What would you place opposite an aspartate that sits near a second aspartate on a protein's surface? Hold that thought while we meet the protein: the N-acetyltransferase GCN5 from Streptococcus pseudoporcinus, a member of a family that transfers acetyl groups from acetyl-CoA.

The target's sequence, which may be one domain of the whole: MGHVTVFAEDADKTEGSFACMVVIRELDSSEVDRVAEIWLKMNKITHDYIDSSFWDKNLAEVRSQFLESEIYVAVDKQNICGFIGLTGEFVAGLFVETHYQSKGIGKQLLNTAKHYHTHLDLHVYSANQKAIKFYLSQGFEIDSVGVDASTNQKEYLLSW

Against it we set a minibinder of 63 residues, and this is the starting design: MNPYREFWRYVEEEGLSYKEAYKKTLEELESEEDKKKLKRFYIMFLLQGGPPSPEILDKILNR

Co-folded model of the target and the binder:
């Protein structure tokens, strides 16, 4: 059961003059339900090859792990529209709601992680060229290659 | 002990939930480094619906 975190922004898109005004800040404990909702929705969309009940069944546990995790949220006019979750130096997830994608929010979330860390790791399937292009444009490099035995899909460790 | 193998043993052979397997494996570890590795594995597993390939997981957890 191999998986990939895949909420990369389009590497070629420029968001400067017309980007949404978002604030990036730490998650407040009162907001855990909102980020868990984003987590649930985006994973059901992105990982449609996994039985959707997996995500539903694990929601409560994921919610409890968020309380103990390093999470930064992107906020547009009081609305959380994305977040980045880390465990140590590993980017465990970078999630931007569909309507907010390709507006530079993923880059802003990732830049916040770079501010607090001198090194970052993540993994991505090699077939996900959009995500790979995004992370390479953000200064990540291919560190190593693996093969997901359950899917025979090639995947990369990307490191910053 | 291999905490990732022990976690999966609890799930697959003893039928524990992921939460129960995680807690039980965590309680059995003596090394703080191994506890950190198990926590990182567990979060990666939960958030992504599964862990990276073994080679990539090993590099991440031993970095």
């Amino acid at each position: 059961m191999g998986h990939v975190t895949v909420f990369a922004e389009d590497a070629d898109k420029t968001e400067g003059s017309f980007a949404c005004m978002v604030v990036i800040r730490e998650l407040d404990s009162s907001e855990v339900d909102r980020v868990a909702e984003i987590w649930l929705k985006m994973n059901k969309i992105t990982h449609d090859y996994i039985d959707s009940s997996f995500w539903d069944k694990n929601l409560a546990e994921v919610r409890s792990q968020f309380l103990e995790s390093e999470i930064y949220v992107a906020v547009d006019k009081q609305n959380i529209c994305g977040f980045i979750g880390l465990t140590g130096e590993f980017v465990a997830g970078l999630f931007v709601e569909t309507h907010y994608q390709s507006k530079g929010i993923g880059k802003q979330l990732l830049n916040t992680a770079k501010h607090y860390h001198t090194h970052l790791d993540l993994h991505v399937y090699s077939a996900n060229q959009k995500a790979i292009k995004f992370y390479l444009s953000q200064g990540f490099e291919i560190d190593s290659v693996g093969v997901d035995a359950s899917t025979n899909q090639k995947e990369y460790l990307l490191s910053w | 002990m291999n905490p990732y193998r022990e976690f999966w043993r609890y799930v697959e052979e003893e039928g524990l939930s992921y939460k129960e397997a995680y807690k039980k494996t965590l309680e059995e570890l003596e090394s703080e480094e191994d506890k950190k590795k198990l926590k990182r594995f567990y979060i990666m597993f939960l958030l992504q619906g599964g862990p990276p390939s073994p080679e990539i997981l090993d590099k991440i957890l031993n970095r």

The aspartate is the target's Asp143, and its neighbor is Asp121. The starting design answers with positive charge: the binder's Arg63 forms salt bridges with both, and its Lys59, on helix 4, forms one with Asp143. Elsewhere, the binder's helix 3 lies along a greasier stretch that includes the target's Phe66, Phe90 and Ala92. All structures and binding outcomes here are computed, not measured. Each mutant is compared with the parent sequence, meaning the best design at that point.

Would swapping the parent sequence for the Leu46 to Ile, Leu47 to Phe double mutant improve our predicted hit against the target? No, it's a lateral change, and the parent sequence stays. Both residues sit on helix 3. Ile46 keeps the target's Glu61 and Val62 but loses Asn58, while Phe47 still packs on Val62, Phe66 and Ala92. One greasy side chain replaces another each time, which probably explains the small effect.

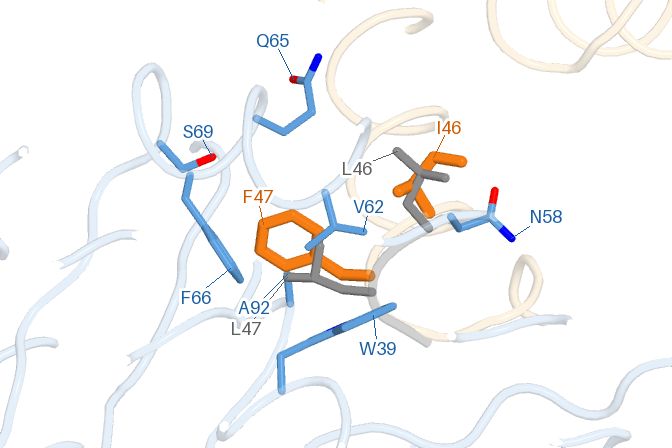
Leu46 to Ile and Leu47 to Phe beside the target's Trp39, Val62, Phe66 and Ala92, with the old side chains gray, the new ones orange and the target's residues blue. In every panel, a dashed line is a polar contact in that particular model; the text follows the consensus of the predictions, so the two can differ.

Would Ile43 to Phe, also on helix 3, be considered an affinity-maturing change? Yes, it is predicted to mature affinity, and this mutant becomes the parent sequence. Ile43 touches only the target's Thr87. Phe43 packs on Gln65, Phe66, Ser69, Ile71, Gly85 and Ala92. The likely reason is size: a large, apolar ring covers much more of this mostly greasy patch.

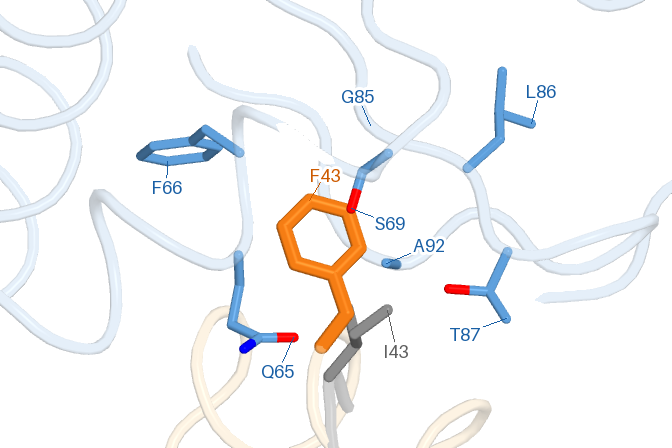
Ile43 to Phe, with the target's Gln65, Phe66, Ser69, Gly85, Leu86, Thr87 and Ala92.

Tell me plainly whether Lys19 to Asp together with Lys59 to Tyr helps or harms the binder's predicted binding. It harms, and the parent sequence stays. On helix 2, Lys19 packs on the target's Glu61; Asp19 leaves it for Lys57. On helix 4, Tyr59 keeps a hydrogen bond to Asp143 but gives up the salt bridge. Both mutations remove positive charge near target acids, a plausible cause, though the pair can't tell us which matters more.

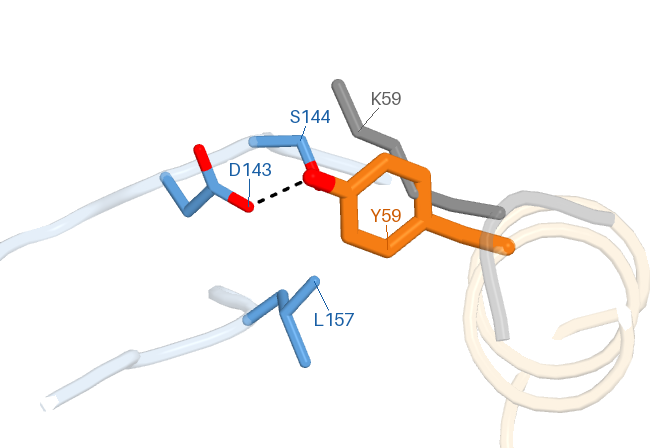
Lys59 to Tyr near the target's Asp143, Ser144 and Leu157.

Describe the change in predicted affinity resulting from Phe43 to Ser. Predicted affinity falls, and by a large margin, so Phe43 remains in the parent sequence. The ring had been packing on the target's Phe66, Ile71 and Ala92, among others. With Ser43 the model no longer settles on a trustworthy arrangement of the two proteins, so there are no new contacts to read. A small, polar side chain presumably cannot replace that greasy cover.

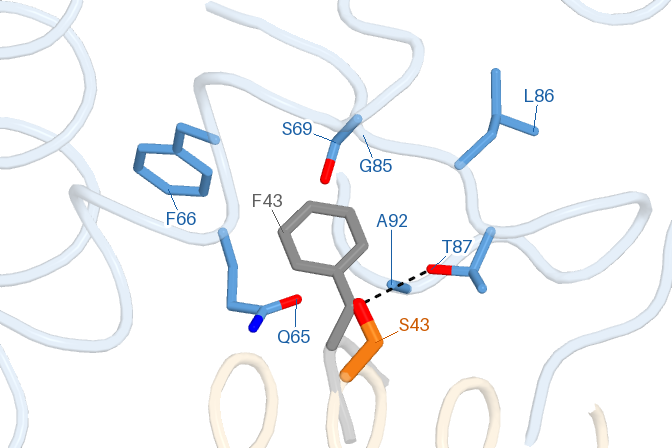
Phe43 to Ser, with the target's Gln65, Phe66, Ser69, Gly85, Leu86, Thr87 and Ala92.

Quick question: do Phe43 to Leu and Arg63 to Leu, made together, make the binder bind the target better? No, it is predicted to bind far worse, and the parent sequence is kept. Leu43 is still greasy, but smaller than Phe and without a ring. Leu63, in the loop at the binder's end, cannot form the salt bridges that Arg63 makes with the target's Asp121 and Asp143. Either loss could contribute; the model gives no reliable pose, and the pair doesn't separate them.

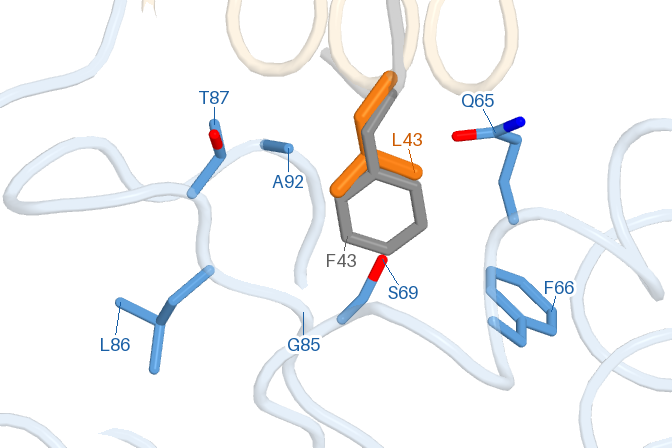
Phe43 to Leu, with the target's Gln65, Phe66, Ser69, Gly85, Leu86, Thr87 and Ala92.

Would swapping the parent sequence for the Tyr18 to Ser mutant improve our predicted hit? No, it's a lateral change, and the parent sequence stays. Tyr18, on helix 2, packs on the target's Phe54, Asn58 and Val62, and Ser18 retains only a faint touch on Asn58. So much contact vanishes for so little effect that this tyrosine probably contributes little to the prediction.

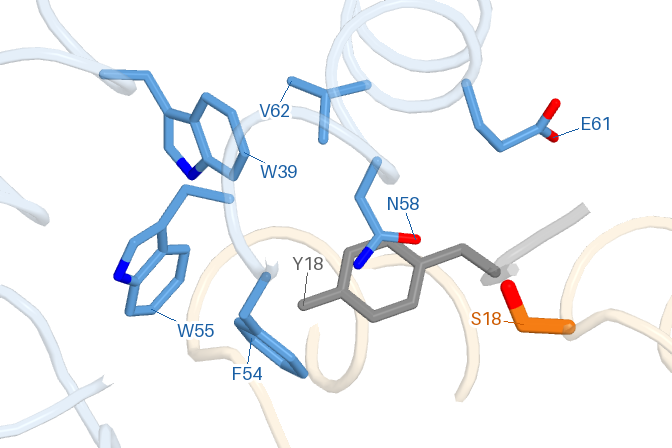
Tyr18 to Ser, with the target's Trp39, Phe54, Trp55, Asn58, Glu61 and Val62.

Would Lys19 to Ala combined with Leu47 to Tyr be considered an affinity-maturing change? No, it is predicted to erode affinity severely, and the parent sequence stays. Lys19 loses its charged chain beside the target's Glu61. Leu47 packs on Trp39, Phe66, Ala92 and Phe95, a greasy group. Phe was tolerated at 47 in an earlier pairing, so tyrosine's polar hydroxyl may be the trouble rather than its ring, but Ala19 could share the blame. No dependable pose is left to examine.

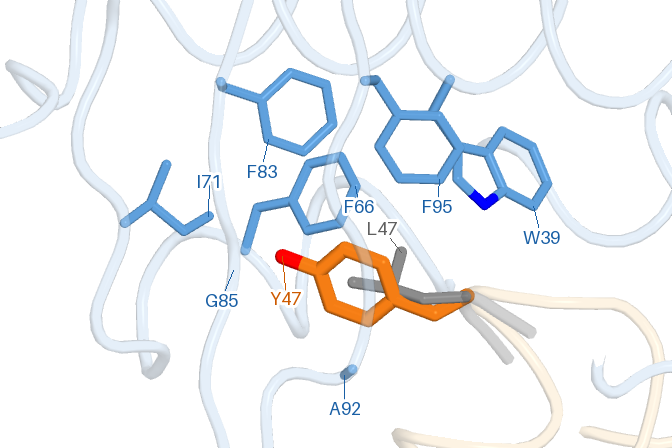
Leu47 to Tyr, with the target's Trp39, Phe66, Ile71, Phe83, Gly85, Ala92 and Phe95.

Tell me plainly whether Pro52 to Gly helps or harms predicted binding. Neither, really, and the parent sequence stays. Pro52 lies in the loop between helices 3 and 4, packed on the target's His123. Gly52 has no side chain to pack, and only grazes His123 and a few neighbors. The proline's contact is evidently worth little in this prediction.

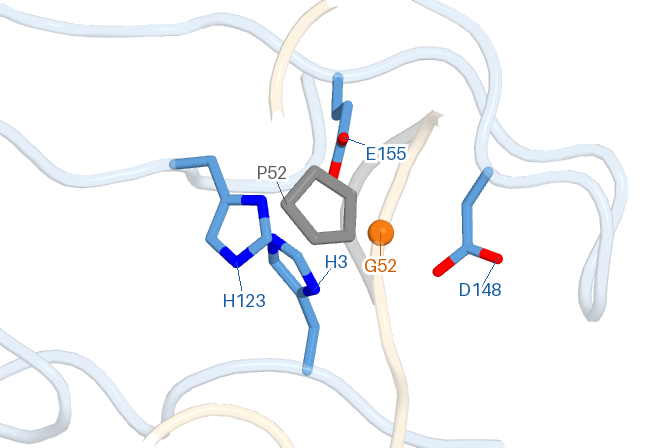
Pro52 to Gly, with the target's His3, His123, Asp148 and Glu155.

Describe the change in predicted affinity resulting from Arg63 to Tyr. Predicted affinity holds steady, and the parent sequence stays. Does that surprise you? Arg63 has a hydrogen bond to the target's His119 and salt bridges with Asp121 and Asp143, whereas Tyr63 packs only on Glu89. Perhaps Lys59, which still faces Asp143, supplies enough positive charge there.

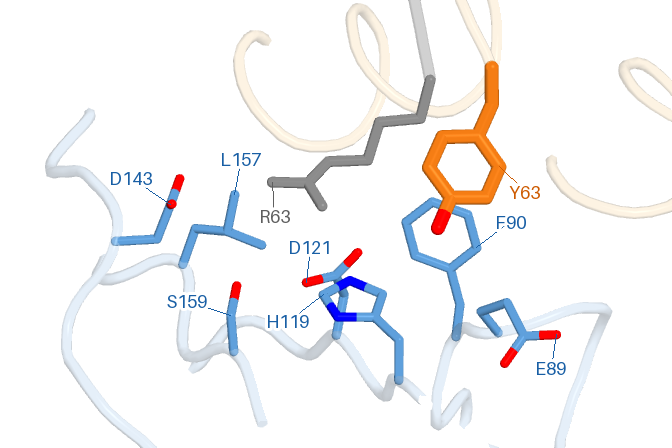
Arg63 to Tyr, with the target's Glu89, Phe90, His119, Asp121, Asp143, Leu157 and Ser159.

Quick question: do Arg40 to Glu and Ile56 to Phe together make the binder bind better? No, it is predicted to bind worse, and the parent sequence stays. On helix 3, Glu40 still packs on the target's Thr87 but loses a backbone hydrogen bond to it. On helix 4, Phe56 keeps all of Ile56's contacts, including Tyr156 and Leu157, and adds Ser144. Nearby, Ser53 loses its packing on Gly146, Val147 and Glu155. The reversed charge at 40 may hurt, but neither mutation is tested alone.

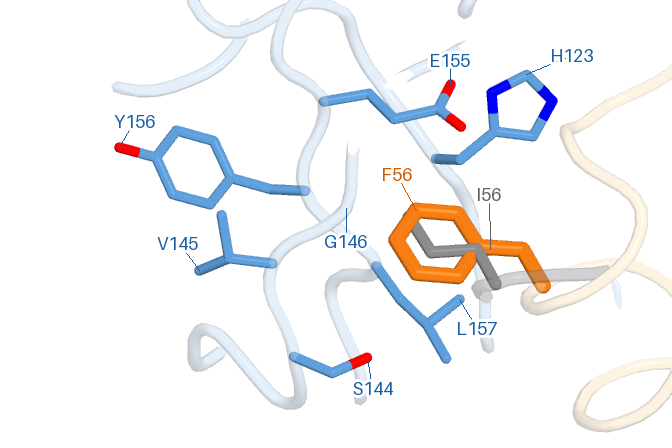
Ile56 to Phe, with the target's His123, Ser144, Val145, Gly146, Glu155, Tyr156 and Leu157.

Would swapping the parent sequence for the Lys19 to His, Leu46 to Met double mutant improve our predicted hit? No, a severe setback, and the parent sequence stays. Yet look at the contacts: His19 still packs on the target's Glu61, and Met46 keeps Val62 and adds Asn58. These contacts don't explain the size of the drop, and the pair doesn't say which mutation causes it.

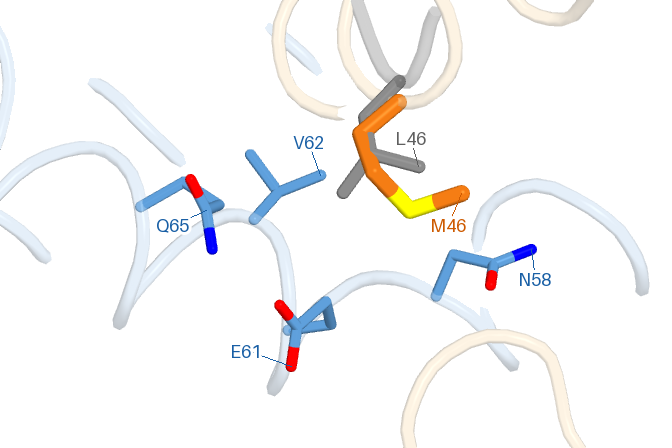
Leu46 to Met, with the target's Asn58, Glu61, Val62 and Gln65.

Would Phe43 to Thr be considered an affinity-maturing change? No, it is predicted to erode affinity badly, and Phe43 stays in the parent sequence. As with serine, the model finds no pose it trusts. Threonine is slightly larger than serine but still small and polar, so it probably fails for the same reason beside the target's Phe66 and Ala92.

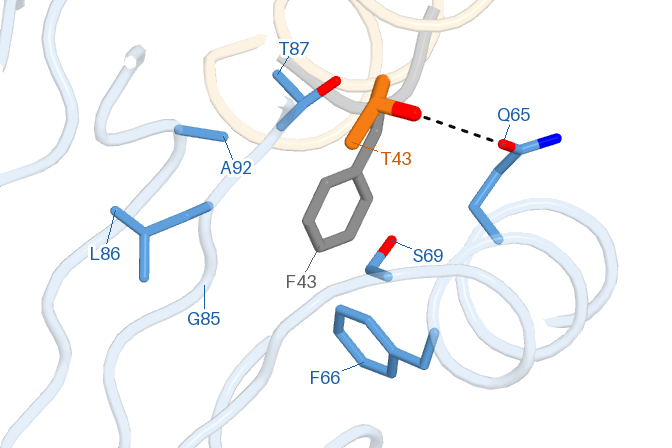
Phe43 to Thr, with the target's Gln65, Phe66, Ser69, Gly85, Leu86, Thr87 and Ala92.

Tell me plainly whether Met44 to Ile, next door on helix 3, helps or harms predicted binding. It helps, and this mutant becomes the parent sequence. Met44 packs on the target's Phe90 and Ala92; Ile44 keeps Phe90 and exchanges Ala92 for Thr87. Phe43 also picks up Thr87, and Leu46 picks up Asn58. A more compact greasy side chain may simply fit better here, though the contact changes are modest.

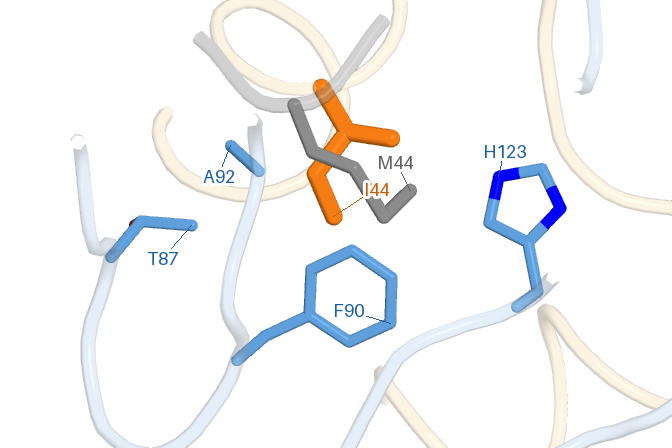
Met44 to Ile, with the target's Thr87, Phe90, Ala92 and His123.

Describe the change in predicted affinity resulting from Gly50 to Ala. Predicted affinity holds steady, and the parent sequence stays. Position 50 is in the loop after helix 3, where glycine only brushes the target's Gly2 and His3, and alanine only brushes Gly2 and Val4. One small residue replaces another at the fringe, so a flat result is unsurprising.

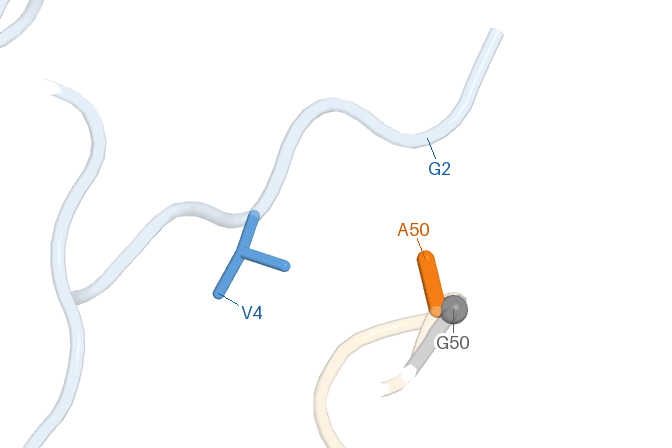
Gly50 to Ala, with the target's Gly2 and Val4.

Quick question: do Leu47 to Met and Glu55 to Arg together make the binder bind better? Yes, predicted binding goes up, and this mutant becomes the parent sequence. Leu47 packs on the target's Phe66 and Ala92; Met47 keeps both and adds Trp39, Phe83 and Phe95. On helix 4, Glu55 packs on Gly146, while Arg55 forms a hydrogen bond to the backbone of Val145. Methionine's longer apolar chain may account for the wider reach, but the gain belongs to the pair.

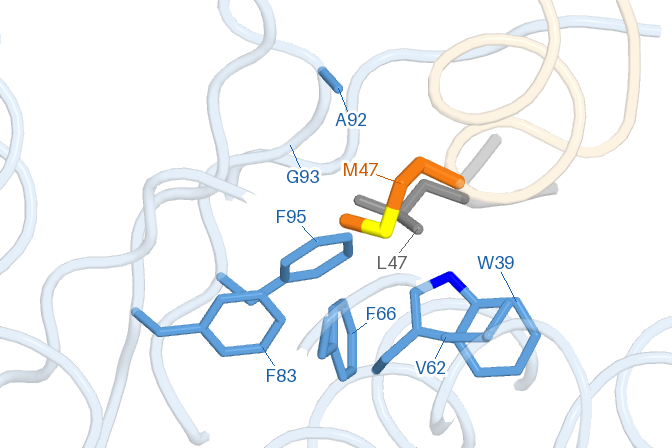
Leu47 to Met, with the target's Trp39, Val62, Phe66, Phe83, Ala92, Gly93 and Phe95.

Would swapping the parent sequence for the Gln48 to Asn, Pro51 to Glu double mutant improve our predicted hit? Yes, an improvement, and it becomes the parent sequence. At the end of helix 3, Gln48 packs on the target's His3, Val4 and Phe90. Asn48 keeps only Val4, but its side chain forms a hydrogen bond to the backbone of Ala92. In the loop, Glu51 merely grazes Met1, Gly2 and Val4. That polar bond may help, but again the two mutations share the credit.

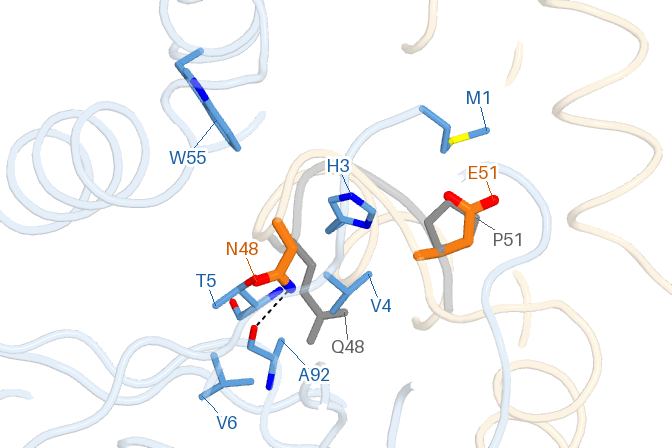
Gln48 to Asn and Pro51 to Glu, with the target's Met1, His3, Val4, Thr5, Val6, Trp55 and Ala92.

This last mutant is the overall best, predicted to be far better than the starting design. It carries Phe43, Ile44, Met47, Asn48, Glu51 and Arg55: MNPYREFWRYVEEEGLSYKEAYKKTLEELESEEDKKKLKRFYFIFLMNGGEPSPRILDKILNR

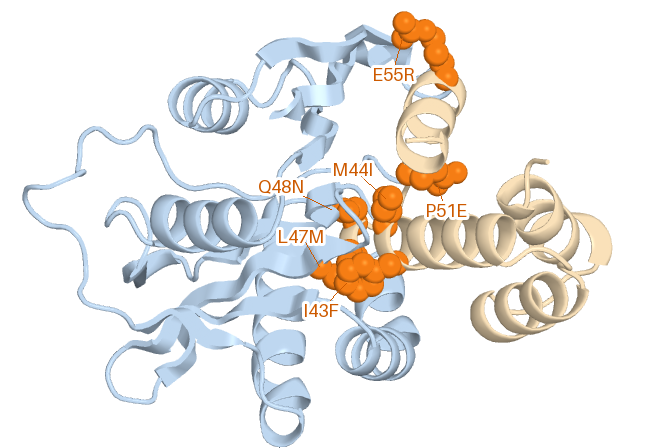
The whole final complex, target pale blue and binder pale orange, with the side chains that differ from the start as orange spheres.

So what does this target want from a binder? The predictions favor a greasy core on helix 3. Position 43 matters most clearly: Phe beats Ile, and Ser and Thr are ruinous, so avoid small polar residues there. Leu also fails, though only alongside the loss of Arg63. Position 44 favors Ile over Met. Position 47 favors an apolar chain facing the target's Trp39, Phe66 and Phe95; Met does best, paired with Arg55, and Tyr looks risky.

Around that core, keep Lys19 near Glu61 and Lys59 near Asp143. Every mutant that changes either is predicted to do worse, though always with a second mutation. Asn48 with Glu51 is favored as a pair, and Arg40 and Leu46 are best left alone until tested singly. Positions 18, 50, 52 and 63 tolerate the single changes tried, so they offer room to vary. And our opening aspartates? Positive charge is a sensible answer, but the predictions do not demand every salt bridge. Whether any of these designs really binds remains unknown.